Variants of an antibody Fv against a Rhodococcus DUF4873 protein

The target is a DUF4873 domain-containing protein from an unclassified Rhodococcus.

Target sequence: MSEPDTDHDDAAGYRGPADVVVADERATIDVQLSGRFDPLLGRHVWRGRLRRLAESLPPGTELRPGTEVTITVPGSDGPAVARITETDLWGSHMVDGISRPPYGDHPA

Starting heavy and light chains, each numbered sequentially: VH: QVQLQESGPGLVKPSQTLSLTCSFSGFSLSDSNISPGWIRQPSGKGLEWLAYITSRGIPRYNPSLKSRLTISKDTSKNQVSLKITSVTAADTAVYFCARSKLLVMDYWGQGTLVTVSS VL: DIQMTQSTSSLSASVGDRVTITCRASQRVNGFLAWYQQKPGKAVKLLIYYAYILQSGVPSRFSGSGSGTDYTLTISSLQQEDFATYFCQQMNSLPFTFGQGTKLEIK

Co-folded model of the target and the binder:
Amino acid sequence: MSEPDTDHDDAAGYRGPADVVVADERATIDVQLSGRFDPLLGRHVWRGRLRRLAESLPPGTELRPGTEVTITVPGSDGPAVARITETDLWGSHMVDGISRPPYGDHPA
Amino acid sequence: QVQLQESGPGLVKPSQTLSLTCSFSGFSLSDSNISPGWIRQPSGKGLEWLAYITSRGIPRYNPSLKSRLTISKDTSKNQVSLKITSVTAADTAVYFCARSKLLVMDYWGQGTLVTVSS
Amino acid sequence: DIQMTQSTSSLSASVGDRVTITCRASQRVNGFLAWYQQKPGKAVKLLIYYAYILQSGVPSRFSGSGSGTDYTLTISSLQQEDFATYFCQQMNSLPFTFGQGTKLEIK
């Protein structure tokens, strides 16, 4: 079993550093974010992998499934909101997007 | 229902200590990553953030007032308190408590007026 | 400290109008911006957070936009109950700071 591919064009996602806020704490971590427009739901559906999140936060920070976080990528218009779902086989925290994704353009 | 209620002295004399308490219902200060805090508004003026205290009990203060402020919480009573020492007429304001979640103050109390007067 | 400026202190409008309220930060706040509604004697109400996300229970006629230093709150069709003072607030860095407010009055 191998890790997801880390080298690809960002047209449908983002891979790289991001600022994460959880429990009023901030950390810069590596993320892998991807998604697509879902025509059945009529909205963009995205998910992510947050690498080394627990190690990058003060000890005791709550990271249970259902915990909400913000994710901000460089050059974006602002944070996006996501919810922690599970931990993968490598210890990364998986998230499902709640808001629009933190990557791509969001015209005013 | 999430509700926040401030309680304060109404009138305080100059140089005394102003003490405020906020009681929370509809959620617990112990059960989530909530950072209760305080904001004030002098009459006819803008809002001024004063302090919050993190879910782990770490206080954060507005640096302009830090030497006079003490924030504390009592999770067993579901309350947060603020003290302001050495008050002057400039401390006359409506004082609001609020809860913060992910840096967002999503619920506020109705505010309590405190007047500093001789 | 990041200063938040609402250049318009008072705005008159009629029911049904589209209203836009602006807010400028002295430094980039990177979308860490909220909009609040304040009515006398009432709890302050959160409308928009992270620049564009509508708070639960807030009518869809409210929306937020902007980036960097320049942000707007829009009310698409003003209602009678929307008379209030509106504040922006940055939460990008401490101390949290607020705009001076824009009072919205019925014409």
């Amino acid at each position: 079993m191998s890790e997801p591919d880390t080298d690809h064009d960002d047209a449908a996602g983002y891979r790289g550093p991001a600022d994460v806020v959880v429990a009023d704490e901030r950390a810069t971590i590596d993320v892998q974010l991807s998604g697509r427009f879902d025509p059945l739901l009529g909205r963009h559906v995205w998910r992510g992998r947050l690498r080394r999140l627990a190690e990058s936060l003060p000890p005791g920070t709550e990271l249970r499934p259902g915990t909400e976080v913000t994710i901000t990528v460089p050059g974006s218009d602002g944070p996006a909101v996501a919810r922690i779902t599970e931990t993968d086989l490598w210890g990364s925290h998986m998230v499902d997007g709640i808001s629009r994704p933190p990557y791509g353009d969001h015209p005013a | 229902q999430v509700q926040l209620q401030e309680s304060g002295p109404g009138l305080v004399k100059p140089s005394q200590t102003l003490s405020l308490t906020c009681s929370f219902s509809g959620f617990s200060l112990s059960d989530s990553n909530i950072s209760p805090g305080w904001i004030r508004q002098p009459s006819g003026k803008g809002l001024e953030w004063l302090a919050y205290i993190t879910s782990r009990g770490i206080p954060r203060y507005n640096p302009s007032l830090k030497s006079r402020l003490t924030i504390s919480k009592d999770t067993s009573k579901n309350q947060v308190s603020l003290k302001i020492t050495s008050v002057t007429a400039a401390d006359t304001a409506v004082y609001f408590c609020a809860r913060s979640k992910l840096l967002v103050m999503d619920y506020w109390g109705q505010g309590t007026l405190v007047t500093v007067s001789s | 400290d990041i200063q938040m400026t609402q250049s318009t202190s008072s705005l008159s409008a009629s029911v049904g109008d589209r209203v836009t309220i602006t807010c400028r930060a002295s430094q980039r706040v990177n979308g860490f911006l909220a909009w609040y509604q304040q009515k006398p004697g009432k709890a302050v109400k959160l409308l928009i957070y992270y620049a564009y996300i509508l708070q639960s229970g807030v009518p869809s006629r409210f929306s937020g936009s902007g980036s960097g230093t320049d942000y707007t709150l829009t009310i698409s069709s003003l209602q009678q109950e929307d008379f209030a003072t509106y504040f922006c607030q940055q939460m990008n860095s401490l101390p949290f700071t607020f705009g001076q407010g824009t009072k919205l009055e019925i014409k």

All structures and binding effects described here are computed predictions, not laboratory measurements.

The first trial puts tryptophan in place of light Phe32, in CDR-L1. The thing to know about this mutation is that it strengthens the predicted interaction. Both rings rest against target Val21 and Pro79, but tryptophan reaches Thr70 where phenylalanine meets Arg26. The larger ring plausibly covers this mostly nonpolar patch better. Heavy Tyr52 also gains a hydrogen bond to the target backbone, while light Tyr52 loses one. This variant becomes the working design.

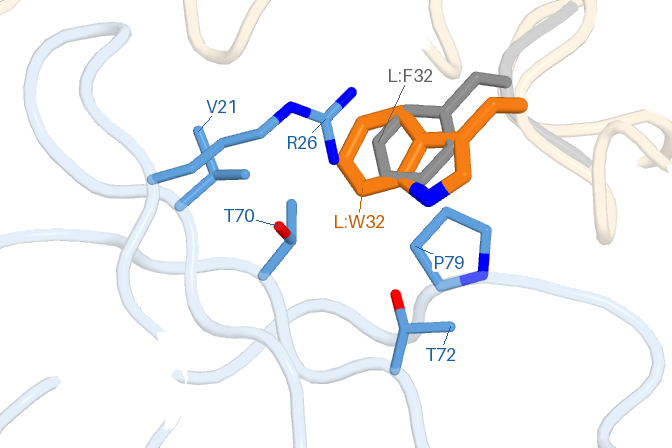
Tryptophan in place of light Phe32 near target Val21, Thr70 and Pro79, with the old side chain gray, the new orange and target residues blue. Here and below, any dashes link polar atoms that lie close in one sampled model; only those that persist from model to model count as bonds in the text.

The second trial puts tyrosine in place of both heavy Arg56 and Leu102, and asparagine in place of heavy Leu103. Here the mutations lower predicted binding sharply. In the working design, the CDR-H2 arginine bonds to the backbone of target Pro59, and the CDR-H3 leucines cover target Val21 while their backbones bond to Asp24. The variant cannot be placed reliably, so loss of nonpolar cover is only a possible cause.

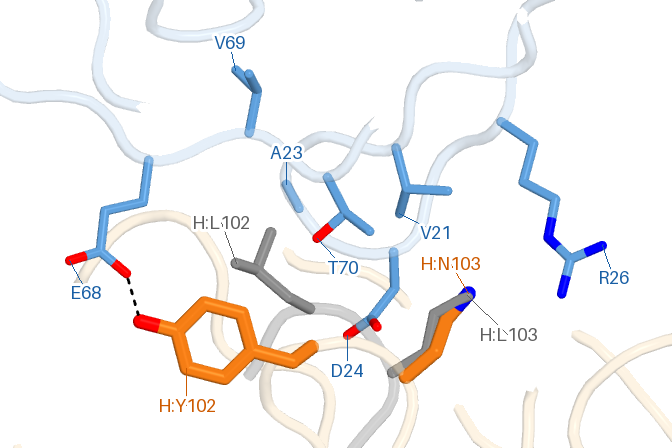
Tyrosine and asparagine in place of heavy Leu102 and Leu103, with target Val21, Asp24 and Glu68.

In the third trial, arginine in place of light Asn30, phenylalanine in place of light Trp32 and glutamate in place of light Ser93 probably make no real difference to predicted binding. The arginine turns a marginal contact into a salt bridge with target Asp19, the smaller ring keeps only Pro79, and the glutamate, like serine, just grazes Arg26. Gain and loss may cancel, and the working design stands.

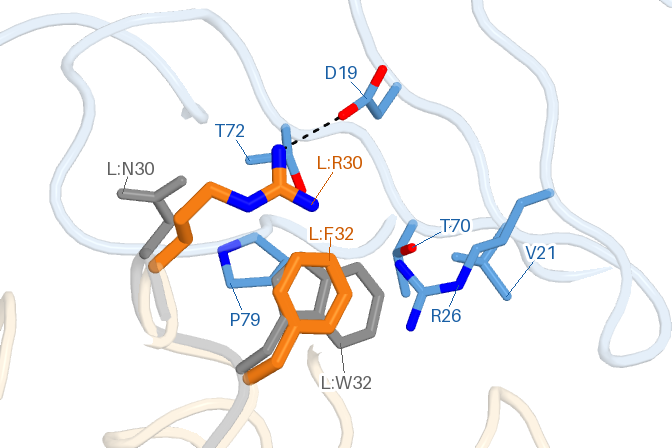
Phenylalanine and arginine in place of light Trp32 and Asn30, with target Asp19, Val21 and Pro79.

Next, alanine in place of heavy Ser32 and glutamine in place of heavy Asn33, both in CDR-H1, may render the binder more potent than the working design, as modelled. Alanine keeps serine's contact with target Glu62. The asparagine hardly reaches the target, whereas the longer glutamine lies along Thr67 and Glu68 and bonds to the Glu68 backbone. Heavy Lys101 also gains a salt bridge to target Glu68. Added reach is a likely explanation, though this trial does not separate the mutations. Both are carried forward.

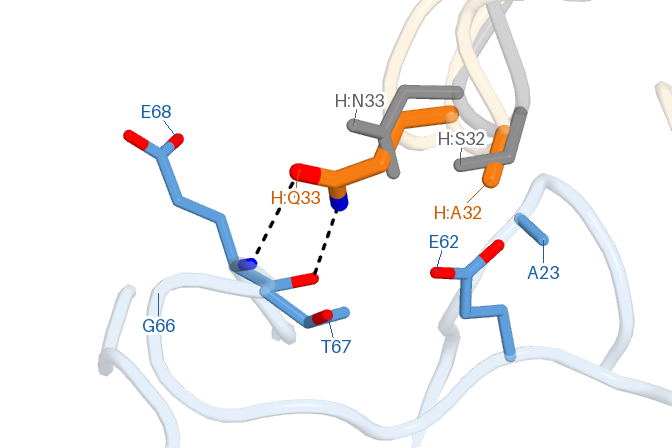
Alanine and glutamine in place of heavy Ser32 and Asn33, with target Glu62, Thr67 and Glu68.

By the model's reckoning, the variant with arginine in place of heavy Lys101 and phenylalanine in place of light Trp32 is a weaker binder than the working design. Arginine preserves the salt bridge from CDR-H3 to target Glu68, but the smaller ring loses Thr70, and CDR-H2 loses contacts with target Glu25, Pro58 and Thr61. This fits the first trial's preference for tryptophan, although the arginine may contribute.

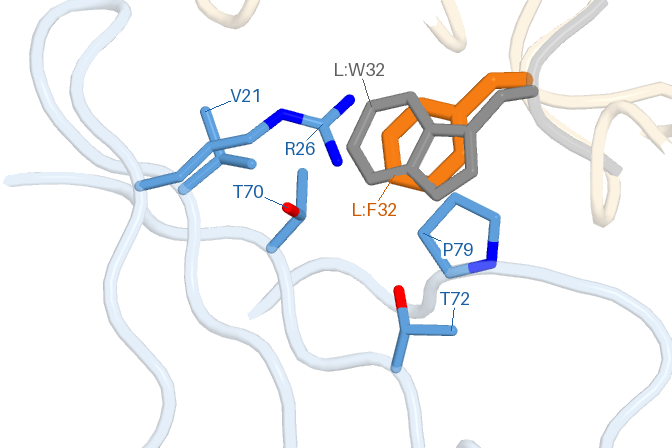
Phenylalanine in place of light Trp32, with target Val21, Thr70 and Pro79.

The sixth trial puts proline in place of heavy Tyr52 and tyrosine in place of heavy Lys101. The thing to know about this pair is that it greatly weakens the computed interaction. Proline gives up the ring's packing against target Asp24 and its hydrogen bond to that residue's backbone, and may also distort CDR-H2. The new tyrosine still meets target Glu68, but a hydrogen bond replaces the salt bridge. Either change could be responsible.

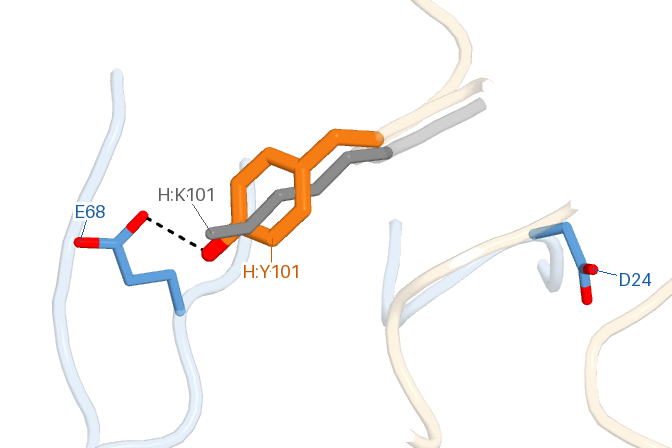
Tyrosine in place of heavy Lys101, with target Asp24 and Glu68.

The seventh trial puts glycine in place of heavy Ala32, aspartate in place of light Asn30 and phenylalanine in place of light Tyr52. Here the mutations keep predicted binding steady, and none is retained. Glycine loosens the contact with target Glu62, and aspartate stays as peripheral as asparagine. Without its hydroxyl, the CDR-L2 ring loses its hydrogen bond to target Arg100 and leans on Asp77, suggesting that this bond is dispensable.

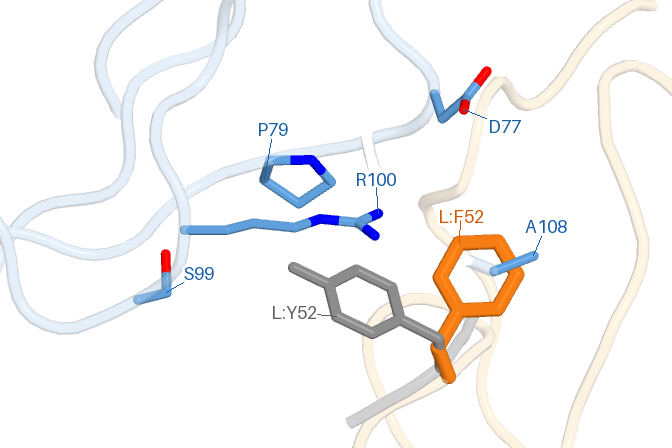
Phenylalanine in place of light Tyr52, with target Asp77 and Arg100.

In the eighth trial, asparagine in place of both heavy Gln33 and light Tyr52 probably makes little difference to modelled binding. The shorter side chains largely withdraw from target Thr67, Glu68 and Arg100, and heavy Lys101 loses its salt bridge, while light Trp32 gains a hydrogen bond to target Thr72. The contacts do not readily explain the tie, which cautions against crediting glutamine alone for the earlier gain. The working design is unchanged.

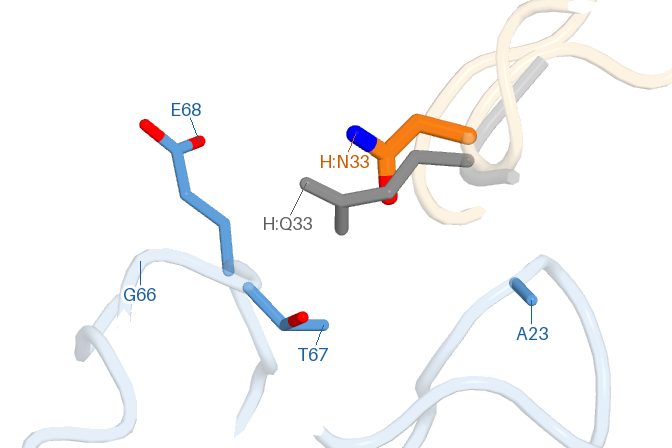
Asparagine in place of heavy Gln33, with target Thr67 and Glu68.

Histidine in place of heavy Leu102, the ninth trial, may render the binder less potent than the working design in the prediction. Leucine spans target Val21, Glu68, Val69 and Thr70. Histidine keeps the backbone bond to target Asp24 and adds a hydrogen bond to Glu68, but its packing shrinks to Glu68 alone. A polar bond apparently cannot replace broad nonpolar contact across these strands.

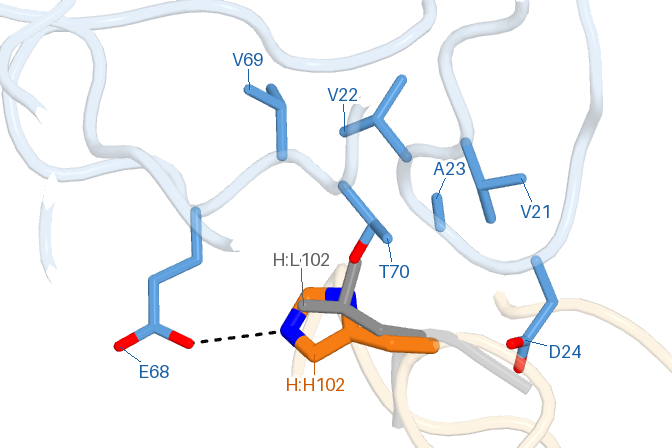
Histidine in place of heavy Leu102, with target Val21, Glu68, Val69 and Thr70.

By the model's reckoning, the variant with valine in place of heavy Ile58 and isoleucine in place of light Tyr52 is about as good a binder as the working design, which stays. Valine loses the contact with target Pro58, and the new isoleucine only brushes target Arg100, to which the tyrosine bonds. Both contacts seem to matter little.

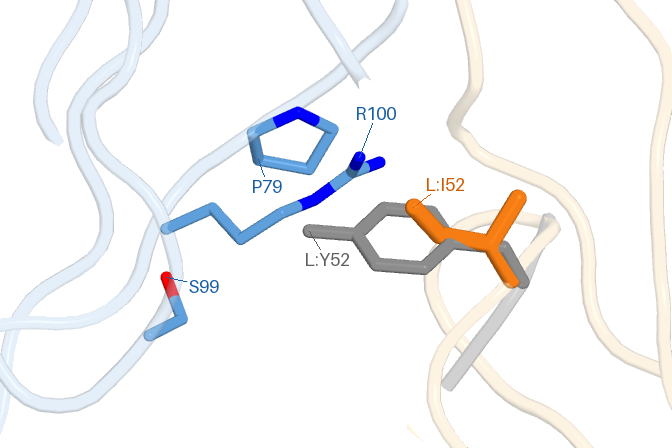
Isoleucine in place of light Tyr52, with target Pro79, Ser99 and Arg100.

The eleventh trial puts serine in place of heavy Ala32 and arginine in place of both light Asn30 and Tyr52. The thing to know about this combination is that it strengthens the predicted interaction. Serine still touches target Glu62. Light Arg30 forms a salt bridge with target Asp19 and rests on Thr72, while light Arg52 trades the bond to target Arg100 for a salt bridge with Asp77 and a hydrogen bond to its backbone. Pairing with these acids appears to outweigh the nearby positive charges of target Arg26 and Arg100 and the loss of the heavy Lys101 salt bridge. No mutation is isolated, and all three are carried forward.

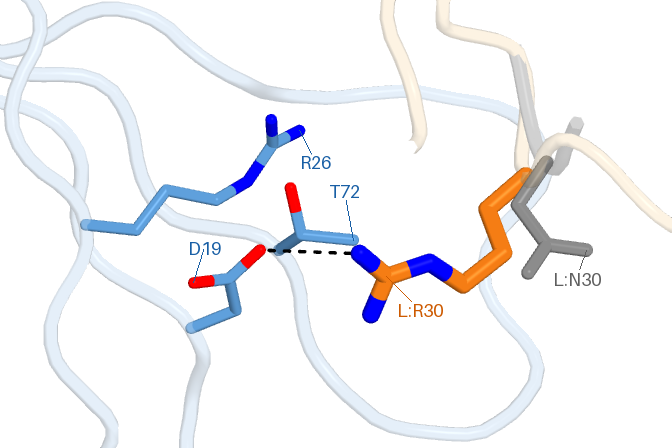
Arginine in place of light Asn30, with target Asp19, Arg26 and Thr72.

The twelfth trial puts aspartate in place of light Asn92, in CDR-L3. Here the mutation keeps computed binding steady and is not adopted. Either residue bonds to target Arg26 through its own backbone, and the added charge forms no salt bridge, which may explain the indifference.

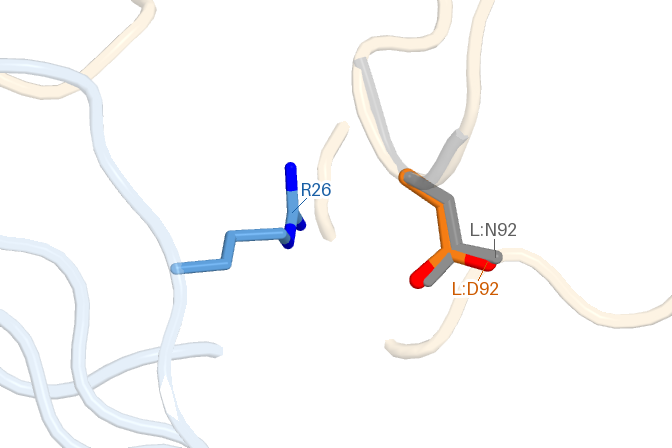
Aspartate in place of light Asn92, with target Arg26.

In the thirteenth trial, glycine in place of heavy Ser35, methionine in place of heavy Ser100 and phenylalanine in place of heavy Leu103 probably make no net difference to predicted binding. Both serines hydrogen-bond to target Asp24; glycine does so through its backbone, while methionine simply lies against it. Phenylalanine keeps leucine's contacts and adds target Arg26. Heavy Lys101 regains its salt bridge, but light-chain contacts with target Thr72 disappear. Continued enclosure of target Asp24 may explain the tolerance. The working design stands.

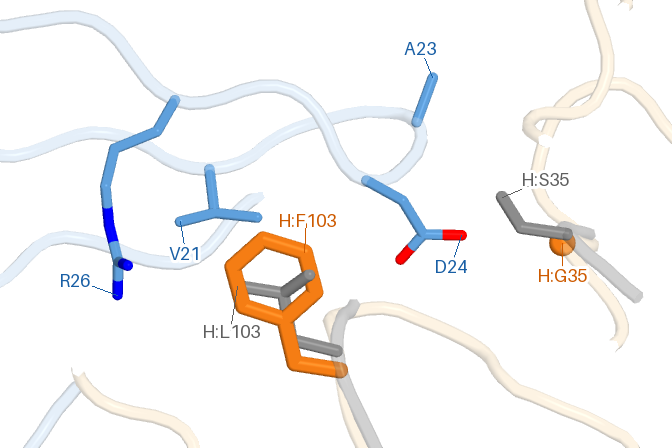
Phenylalanine and glycine in place of heavy Leu103 and Ser35, with target Val21, Asp24 and Arg26.

Next, valine in place of heavy Ser35, alanine in place of heavy Ser55 and tyrosine in place of heavy Arg56 may render the modelled binder far less potent than the working design. Hydrogen bonds from heavy Ser35 to target Asp24 and from heavy Arg56 to the target Gly60 backbone vanish, and the alanine makes no lasting contact. The binder shifts, bringing valine against target Leu40 and Leu41. The lost polar contacts may help set its position.

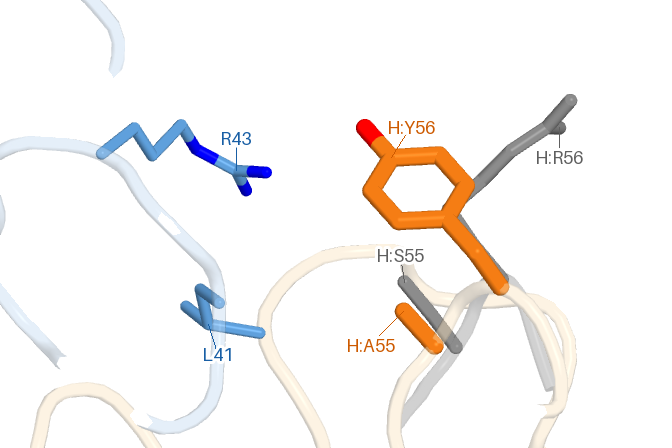
Tyrosine and alanine in place of heavy Arg56 and Ser55, with target Leu41 and Arg43 and the old binder overlaid on the new pose.

By the model's reckoning, the variant with valine in place of heavy Leu102, leucine in place of light Trp32 and aspartate in place of light Arg52 is a much weaker binder than the working design. Both smaller nonpolar residues lose target Val21 and Thr70, and the binder moves, with aspartate pairing with target Arg43 where arginine pairs with Asp77. Reduced packing and reversed charge could both contribute.

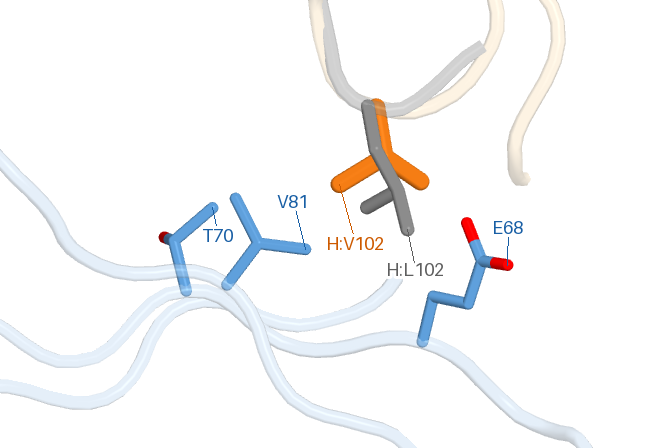
Valine in place of heavy Leu102, with target Glu68, Thr70 and Val81 and the old binder overlaid on the new pose.

The best design overall comes from the eleventh trial. It differs from the start by heavy Gln33 and light Arg30, Trp32 and Arg52, and is predicted to bind far better, with a confidently modelled interface.

Final sequences: VH: QVQLQESGPGLVKPSQTLSLTCSFSGFSLSDSQISPGWIRQPSGKGLEWLAYITSRGIPRYNPSLKSRLTISKDTSKNQVSLKITSVTAADTAVYFCARSKLLVMDYWGQGTLVTVSS VL: DIQMTQSTSSLSASVGDRVTITCRASQRVRGWLAWYQQKPGKAVKLLIYYARILQSGVPSRFSGSGSGTDYTLTISSLQQEDFATYFCQQMNSLPFTFGQGTKLEIK

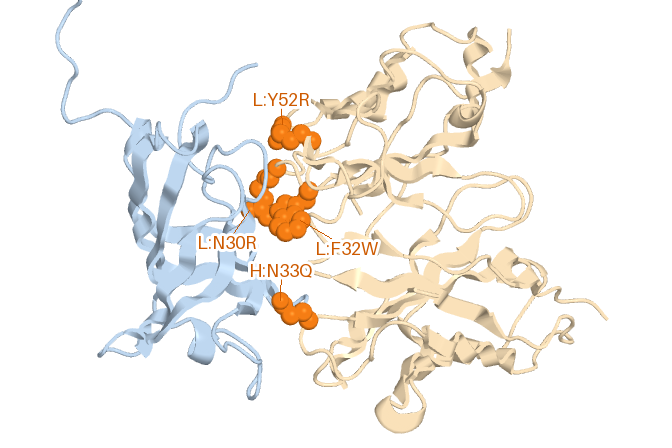
The final complex, with the target pale blue, the binder pale orange and side chains that differ from the start as orange spheres.

The predictions favor a nonpolar core over target Val21, Thr70 and Pro79, built from leucine at heavy 102, tryptophan at light 32 and leucine, or perhaps phenylalanine, at heavy 103. They favor hydrogen bonds around target Asp24, supplied by heavy Ser35, Tyr52 and the CDR-H3 backbone. Around this core, the preferred combination has arginines at light 30 and 52 facing target Asp19 and Asp77, arginine at heavy 56 and, less certainly, glutamine at heavy 33. Heavy 32, heavy 58 and light 92 tolerate conservative changes. The predictions disfavor histidine at heavy 102 and smaller side chains at light 32. On the evidence of combined mutations only, they also argue against polar replacement of both CDR-H3 leucines, valine at heavy 35, proline at heavy 52, tyrosine at heavy 56 or 101, and an acid at light 52.